# Fitting a nanobody to a sortilin domain-containing protein

A surface that mixes small aliphatic groups, aromatic rings and polar amides poses a problem of fit: a binder has to cover the nonpolar parts without leaving hydrogen-bonding groups buried and unpaired. The site here, built from strands and loops of a sortilin N-terminal domain-containing protein from a Chloroflexota bacterium, was such a surface, and the binder was a 125-residue nanobody. All the structures and binding effects below were computed, and none was measured.

Target sequence: MNVVVVDPRNPKNVFAAGIAGVFRSNDAGLNWESKSNGLENAAIVALAQNPTKPDTLFASTENGKIFRSDDGAQSWQFVSAGETK

Starting nanobody: DVQLVESGGGLVQPGGSLRLSCAASGRTFSTSAMGWFRQAPGKAREFVVAITSGGSTEDAVSLEGRFTISRDNAKNTVYLQINSLRPEDTAVYYCASQGKGDYPFLDLEGSFDYWGQGTLVTVSS

This is the structural model for those sequences.
């Protein structure tokens, strides 16, 4: 399952996530860079961007962990564990 | 640069099983996502299953879990186990490698830079 988030203030800035981790495009999806530094090697099941702070993102993993980035996905820090049910 | 060679195809009976192999050579295999695609006669090539360098897998939901990918980094080889074979599984099966891992969508052909020549699987009807 893949997730795509388009920055509403800059539509060329796009994030995608899935089993390969998080990726960022600065050219509206033509070219991508891996942006998984600090993430665990687990599939990303959800990705969200703060619409008023576009460099702030949250990612959740298939094992229920939540990570936060404050630098446009260049690095990620663990924030909390949710229940996976 | 990665070179991929599939093997293990052939004629099989419905309900049978088959294991395909894909030998990779050239560049580092262990850091690349790998996938299997197939092309039935007269059809577009379609996604079957993929595996990341870390071992996470994704498969096409329509295939009902009958296709399992695995990798052996020591042998630079990826495998496709096909179970409960059906006549509609008749196709040429292609191994693919992402190379650098810089494209996020593993279920799309554009995510893969290197392709094998394919191996034919025929399921009798």
């Amino acid at each position: 399952m893949n997730v795509v988030v388009v920055d509403p203030r800059n539509p060329k800035n796009v994030f995608a996530a899935g089993i390969a981790g998080v990726f960022r495009s600065n050219d509206a999806g033509l070219n991508w860079e891996s942006k998984s530094n600090g993430l665990e090697n687990a599939a990303i099941v959800a990705l969200a961007q703060n619409p008023t702070k576009p460099d702030t993102l949250f990612a959740s993993t298939e094992n229920g962990k939540i990570f936060r980035s404050d630098d446009g996905a260049q690095s990620w820090q663990f924030v909390s564990a949710g229940e996976t049910k | 640069d990665v070179q991929l060679v599939e093997s293990g195809g052939g004629l099989v009976q419905p309900g049978g099983s088959l294991r395909l192999s894909c030998a990779a050579s050239g560049r580092t295999f262990s850091t690349s996502a790998m996938g299997w695609f197939r092309q039935a006669p007269g059809k577009a090539r379609e996604f079957v299953v993929a595996i990341t360098s870390g071992g996470s897998t994704e498969d096409a939901v329509s295939l009902e879990g009958r296709f399992t990918i695995s990798r052996d980094n020591a042998k630079n080889t990826v495998y496709l186990q096909i179970n409960s074979l059906r006549p509609e599984d008749t196709a040429v099966y292609y191994c693919a490698s992402q190379g650098k891992g810089d494209y996020p969508f593993l279920d799309l052909e554009g995510s893969f830079d290197y392709w094998g020549q394919g191996t034919l699987v025929t399921v009798s009807s």

Numbering runs sequentially along each chain, without an antibody scheme. Every edit was in the nanobody, and each mutant was built on and compared with the current lead, the best design up to that point.

## D102E + F105S

This mutant lengthened an acid and replaced a ring with a small hydroxyl group, both in CDR3. The starting design had no reliably modelled pose, so neither old residue had known partners. Predicted binding was weaker. The mutant could not be placed either, which left no structural explanation.

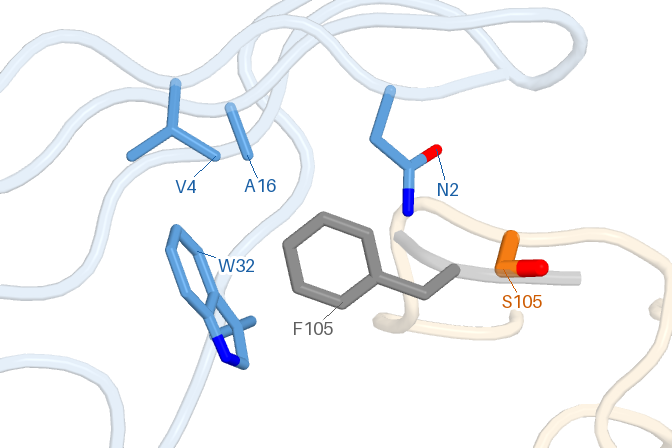
F105S, with the old side chain in gray, the new one in orange and target residues N2, V4, A16 and W32 in blue. Each close-up shows one of several predicted models, with close polar atoms joined by dashes; only those that persist from model to model count as bonds in the text.

## T57N + D102G + F105L

An amide replaced T57 in CDR2, while CDR3 lost the D102 side chain and traded F105 for leucine, again with no defined contacts to begin from. The predicted effect was negative. The pose remained uncertain, and the starting design stayed the current lead.

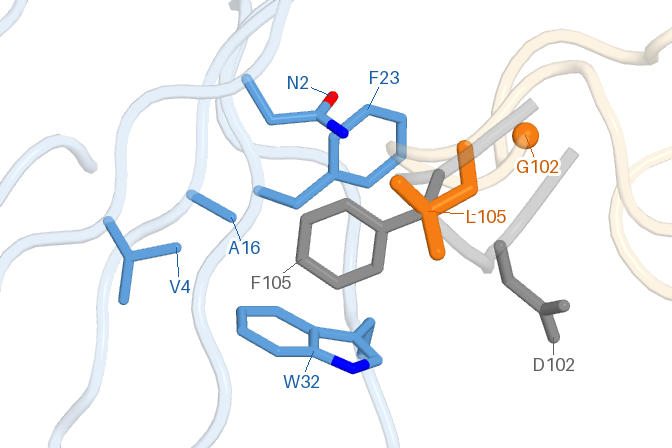
F105L and D102G with target residues N2, V4, A16, F23 and W32.

## S56L

In CDR2, the small polar S56, also without assignable partners, became leucine. Predicted binding was much stronger, and this mutant became the current lead. The nanobody now had a defined pose, with L56 against the target's loop residues I19, N41 and A42. Leucine probably covered nonpolar surface that serine was too short and polar to use.

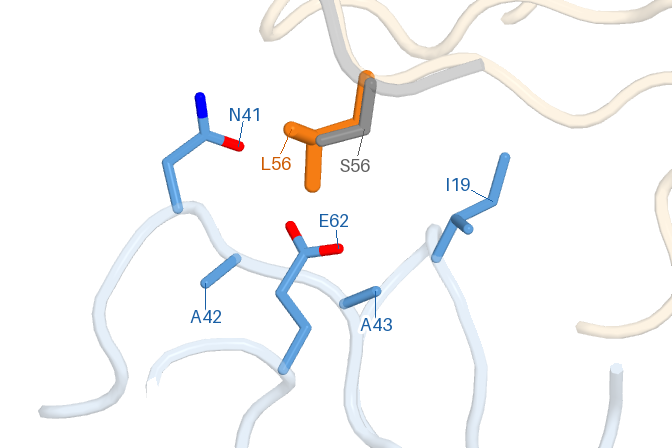
S56L with target residues I19, N41, A42, A43 and E62.

## G54A + F105Y + L106F

Each edit enlarged an interface residue. G54 in CDR2 hydrogen-bonded through its backbone to the target's N41. In CDR3, F105 lay against the target's N2, V4, A16 and W32, and L106 against I19. The predicted effect was strongly negative, and no dependable pose remained. Crowding was plausible, but could not be pinned on any one edit.

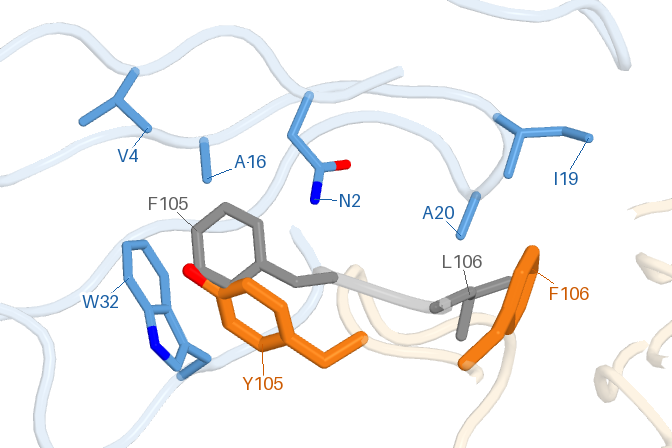
F105Y and L106F with target residues N2, V4, A16, I19, A20 and W32.

## P104F

Phenylalanine replaced P104 in CDR3, whose ring nestled against the target's A16, F23 and W32. Predicted binding became far weaker, and the model no longer settled on a pose. Proline offers a compact nonpolar surface and restricts the backbone, and a large aromatic side chain probably reproduced neither property.

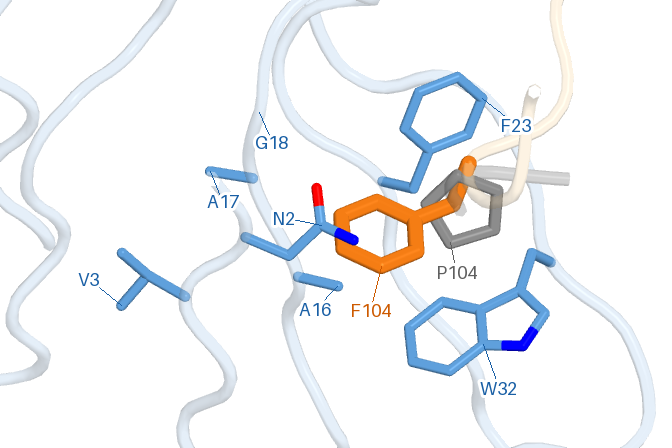
P104F with target residues N2, V3, A16, A17, G18, F23 and W32.

## F105Y

Here the only change was a hydroxyl on F105, the ring that contacted the target's N2, V4, A16 and W32. The predicted effect was negative. Y105 kept N2 but lost the nonpolar partners. That patch likely had neither room nor a hydrogen-bonding partner for the hydroxyl, so being aromatic was not enough.

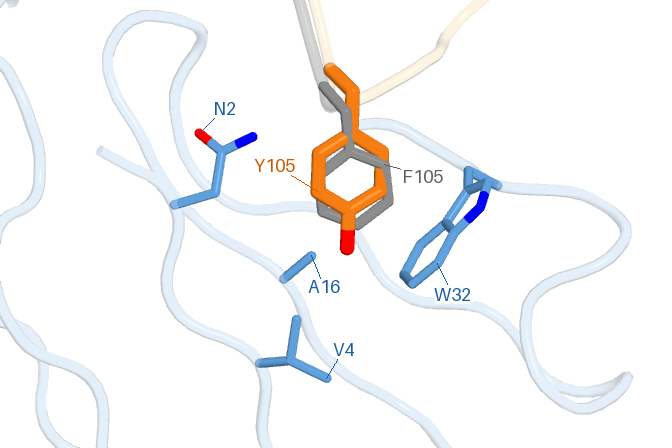
F105Y with target residues N2, V4, A16 and W32.

## L56R

A long, charged arginine replaced L56, which rested on the target's I19, N41 and A42. Predicted binding weakened. R56 lay along A42 and A43, away from I19. The nanobody's F105 gained a backbone hydrogen bond to the target's N2, but G54 lost its bond to N41 and Y103 left W32. Arginine seemed a poorer cover for I19, and its misfit appeared to spread to both loops.

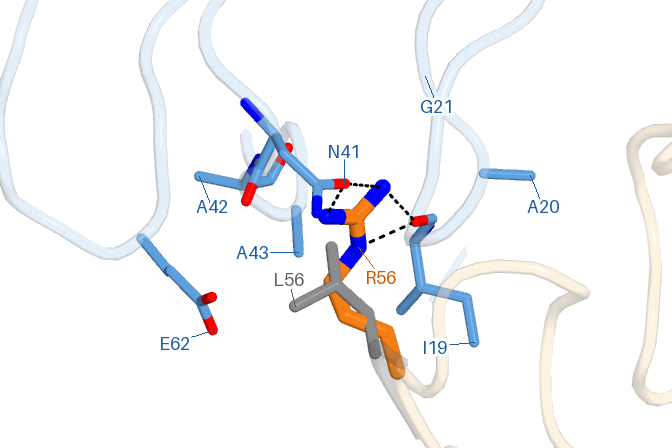
L56R with target residues I19, A20, G21, N41, A42, A43 and E62.

## S111A

This edit removed the hydroxyl of S111, a CDR3 residue with no consistent contact with the target. Predicted binding was stronger, and the current lead took on A111. Alanine made no lasting contact either, so the interface did not explain the gain. An effect on loop shape was possible.

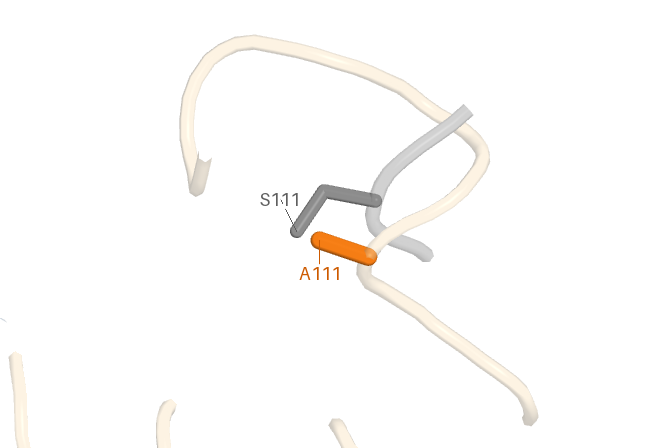
S111A, with no target residue near enough to be drawn.

## G101K + L108G

CDR3 gained a side chain at G101, which grazed the target's F23 and S34, and lost one at L108, which had no persistent partner. The predicted effect was positive, and both edits were carried forward. K101 only brushed the target's N31, and G108 made no regular contact. The nanobody's D102, however, now lay against the target's F23 and S34 and hydrogen-bonded to the S34 backbone. Moving a flexible glycine along the loop may have reseated it, though neither edit could be credited alone.

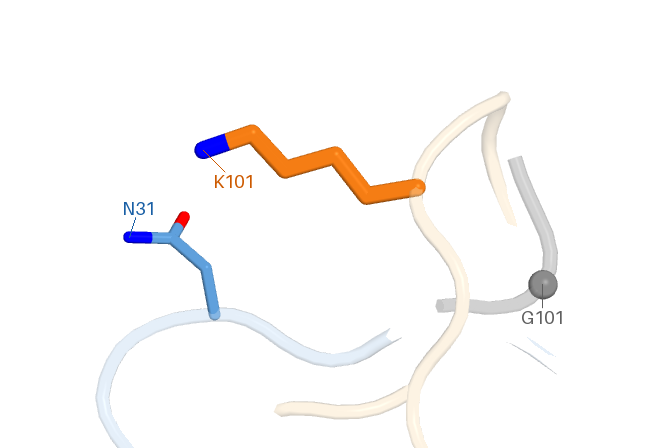
G101K with target residue N31, the old binder superposed on the new pose.

## F105Q + L106Q

Glutamines replaced F105, which covered the target's N2, V4, A16 and W32, and L106, which now met both I19 and A20. Predicted binding was much weaker, with no trustworthy pose. Amides are costly to remove from water, and this largely nonpolar surface probably offered them little in return.

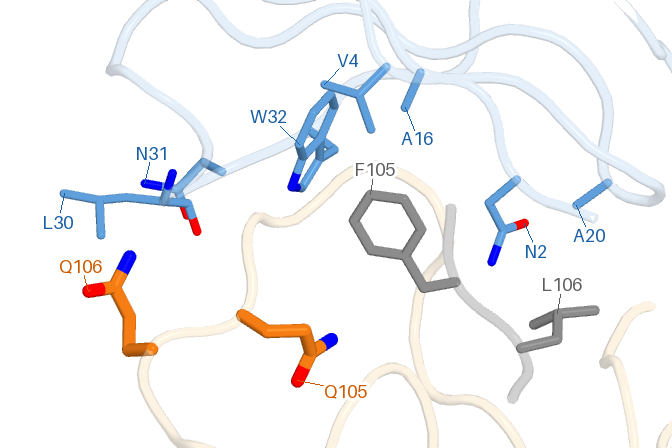
F105Q and L106Q, superposed on the earlier design's pose, with target residues N2, V4, A16, A20, L30, N31 and W32.

## D107E

D107 in CDR3, which hydrogen-bonded to the target's N2, was lengthened by a methylene. Predicted binding was essentially unchanged, and the current lead kept its aspartate. E107 had no stable partner and the nanobody's L106 left the target's A20, but the P104 backbone picked up a hydrogen bond to N2. The new bond may have offset the losses.

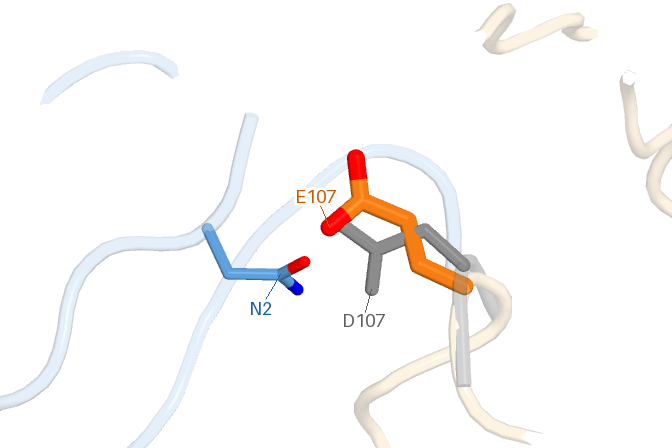
D107E with target residue N2.

## T52P + T57I + E58D

These CDR2 edits surrounded the target's I19, which T52 and E58 pressed against and T57 skimmed. E58 also hydrogen-bonded to the backbone of the target's M1. The predicted effect was large and negative, and the pose became indeterminate. Proline may have distorted the loop, or the shorter aspartate may have fallen short of M1, but the edits were not separated.

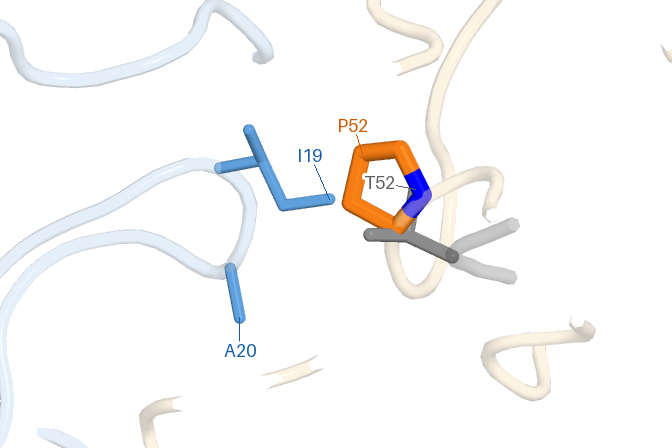
T52P with target residues I19 and A20.

## P104I

A branched aliphatic side chain replaced the P104 ring that sat against the target's A16, F23 and W32. Predicted binding fell sharply, and the mutant could not be placed with confidence. Isoleucine, like phenylalanine, is hydrophobic, so the likelier requirement was proline's shape or its hold on the backbone.

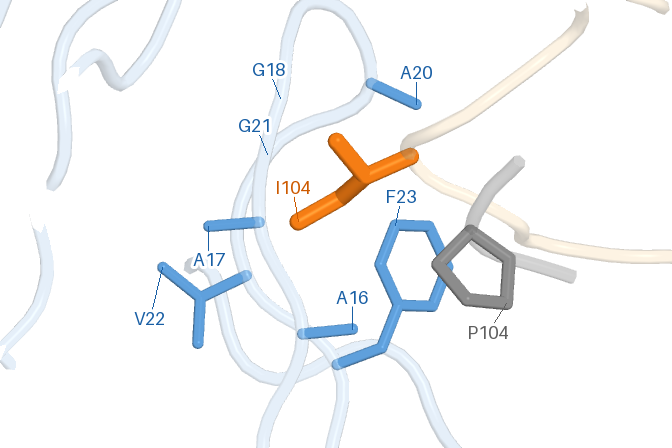
P104I, superposed on the earlier design's pose, with target residues A16, A17, G18, A20, G21, V22 and F23.

## F105I

Isoleucine took the place of F105, the ring spanning the target's N2, V4, A16 and W32. Predicted binding was far weaker. I105 reached only N2, and neighboring L106 lost the target's A20. Taken with the tyrosine result, this suggested a site that needed a flat ring with a nonpolar tip.

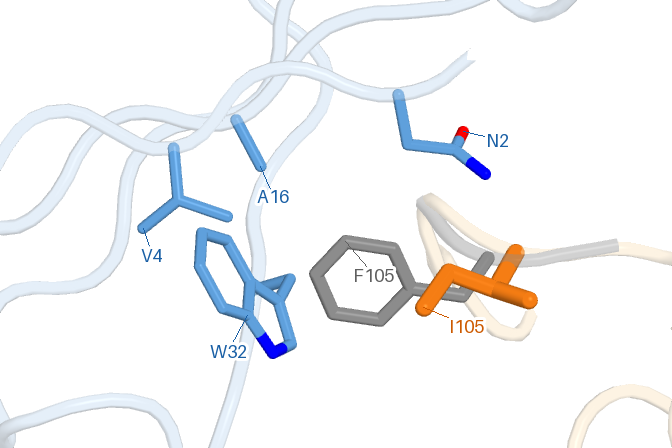
F105I with target residues N2, V4, A16 and W32.

## L56N + K101G + D102R

This mutant made L56 polar, restored glycine at 101 and reversed the charge at 102. L56 had contacted the target's I19, N41 and A42, and K101 had grazed N31. D102 had lain against F23, E33 and S34, bonding to the S34 backbone. The predicted effect was strongly negative.

N56 kept I19 and A42 and gained a hydrogen bond to the I19 backbone. G101 only skimmed the target's F23, as R102 did F23, W32 and E33. The nanobody's T52 gained the target's A20 while L106 lost it. The new bond apparently could not make up for looser packing, though the edits' shares were unknown.

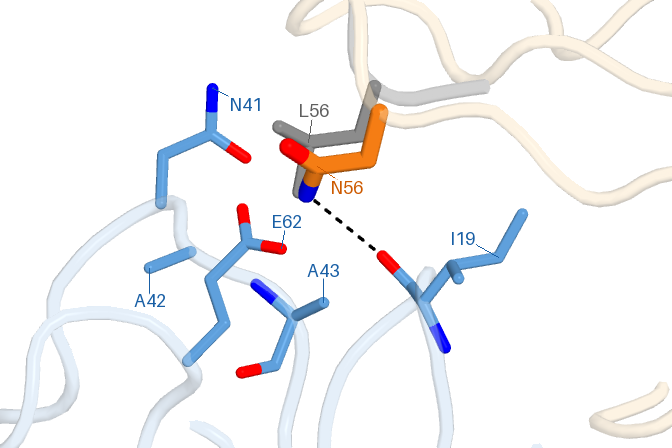
L56N with target residues I19, N41, A42, A43 and E62.

## L56Q + T57K + E58L

This CDR2 stretch was rewritten where L56 met the target's I19, N41 and A42, T57 brushed I19, and E58 contacted I19 while bonding to the M1 backbone. Predicted binding came out much weaker. Q56 retained N41 and A42 but lost I19, which K57 still only grazed. L58 stayed on I19 but could not hydrogen-bond to M1. Either loss might have contributed.

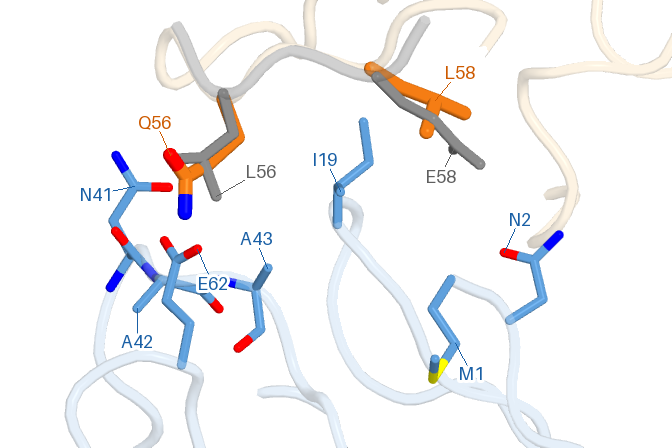
L56Q and E58L with target residues M1, N2, I19, N41, A42, A43 and E62.

## D102L + Y103S + D107E

In CDR3, leucine replaced D102, which contacted the target's F23, E33 and S34 and bonded to the S34 backbone. Serine replaced Y103, which leaned on W32, and glutamate replaced D107, the partner of N2. Predicted binding was stronger, and all three edits entered the current lead.

L102 packed against the target's F23, while S103 only brushed F23 and W32, and E107 grazed M1. The nanobody's P104 backbone bonded to N2, and the target's A20 passed from L106 to T52. Since D107E alone had been neutral, the gain probably involved the other edits, perhaps because leucine suited the F23 ring better than a carboxylate.

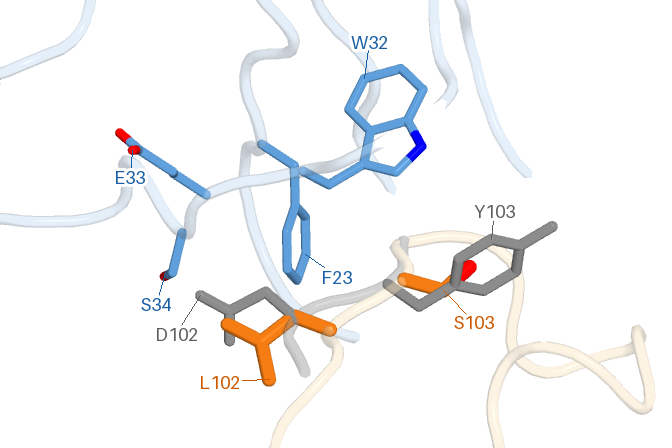
D102L and Y103S with target residues F23, W32, E33 and S34.

## P104I in the L102 + S103 + E107 background

In the remodelled loop, isoleucine replaced a P104 that contacted the target's A16, F23 and W32 and now also bonded through its backbone to N2. The predicted effect was strongly negative, with no credible pose. The apparent need for proline had survived the changes around it.

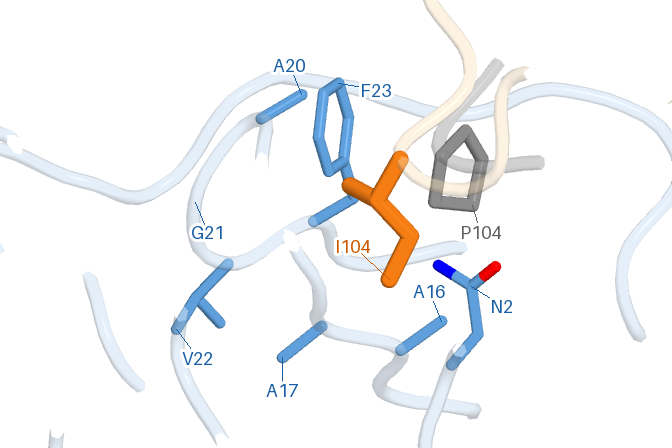
P104I, superposed on the earlier design's pose, with target residues N2, A16, A17, A20, G21, V22 and F23.

## What this target wants from a binder

The best design overall carried S56L + G101K + D102L + Y103S + D107E + L108G + S111A. Its predicted binding was much stronger than the starting design's, and its interface was modelled with confidence.

Final nanobody: DVQLVESGGGLVQPGGSLRLSCAASGRTFSTSAMGWFRQAPGKAREFVVAITSGGLTEDAVSLEGRFTISRDNAKNTVYLQINSLRPEDTAVYYCASQGKKLSPFLEGEGAFDYWGQGTLVTVSS

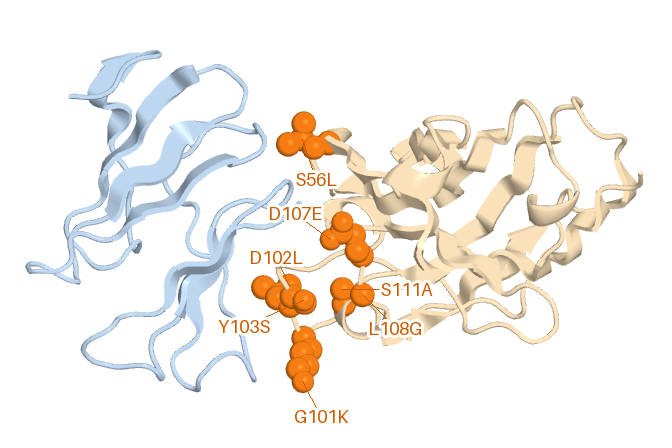
The whole final complex, with the target in pale blue, the binder in pale orange and the side chains that differ from the start as orange spheres.

The predictions favored nonpolar cover for two parts of the target. Around its I19, the nanobody did best with leucine at 56, supported by T52 and L106. G54 and E58 added hydrogen bonds to the target's N41 and M1 backbone, although these supporting residues were only ever changed alongside others.

On the target's V4, A16, F23 and W32, the predictions favored a compact, rigid proline at 104 and an unsubstituted phenylalanine ring at 105, with the P104 backbone bonding to N2. Leucine at 102 fitted beside F23, though it was never tested alone. Positions 101, 103, 107, 108 and 111 had little direct contact in the end and offered room to adjust the loop.

The predictions argued against polar or charged side chains at 56, larger hydrophobic ones at 104, and a hydroxyl or an aliphatic substitute at 105. They also gave no reason to trade close nonpolar packing for an extra hydrogen bond.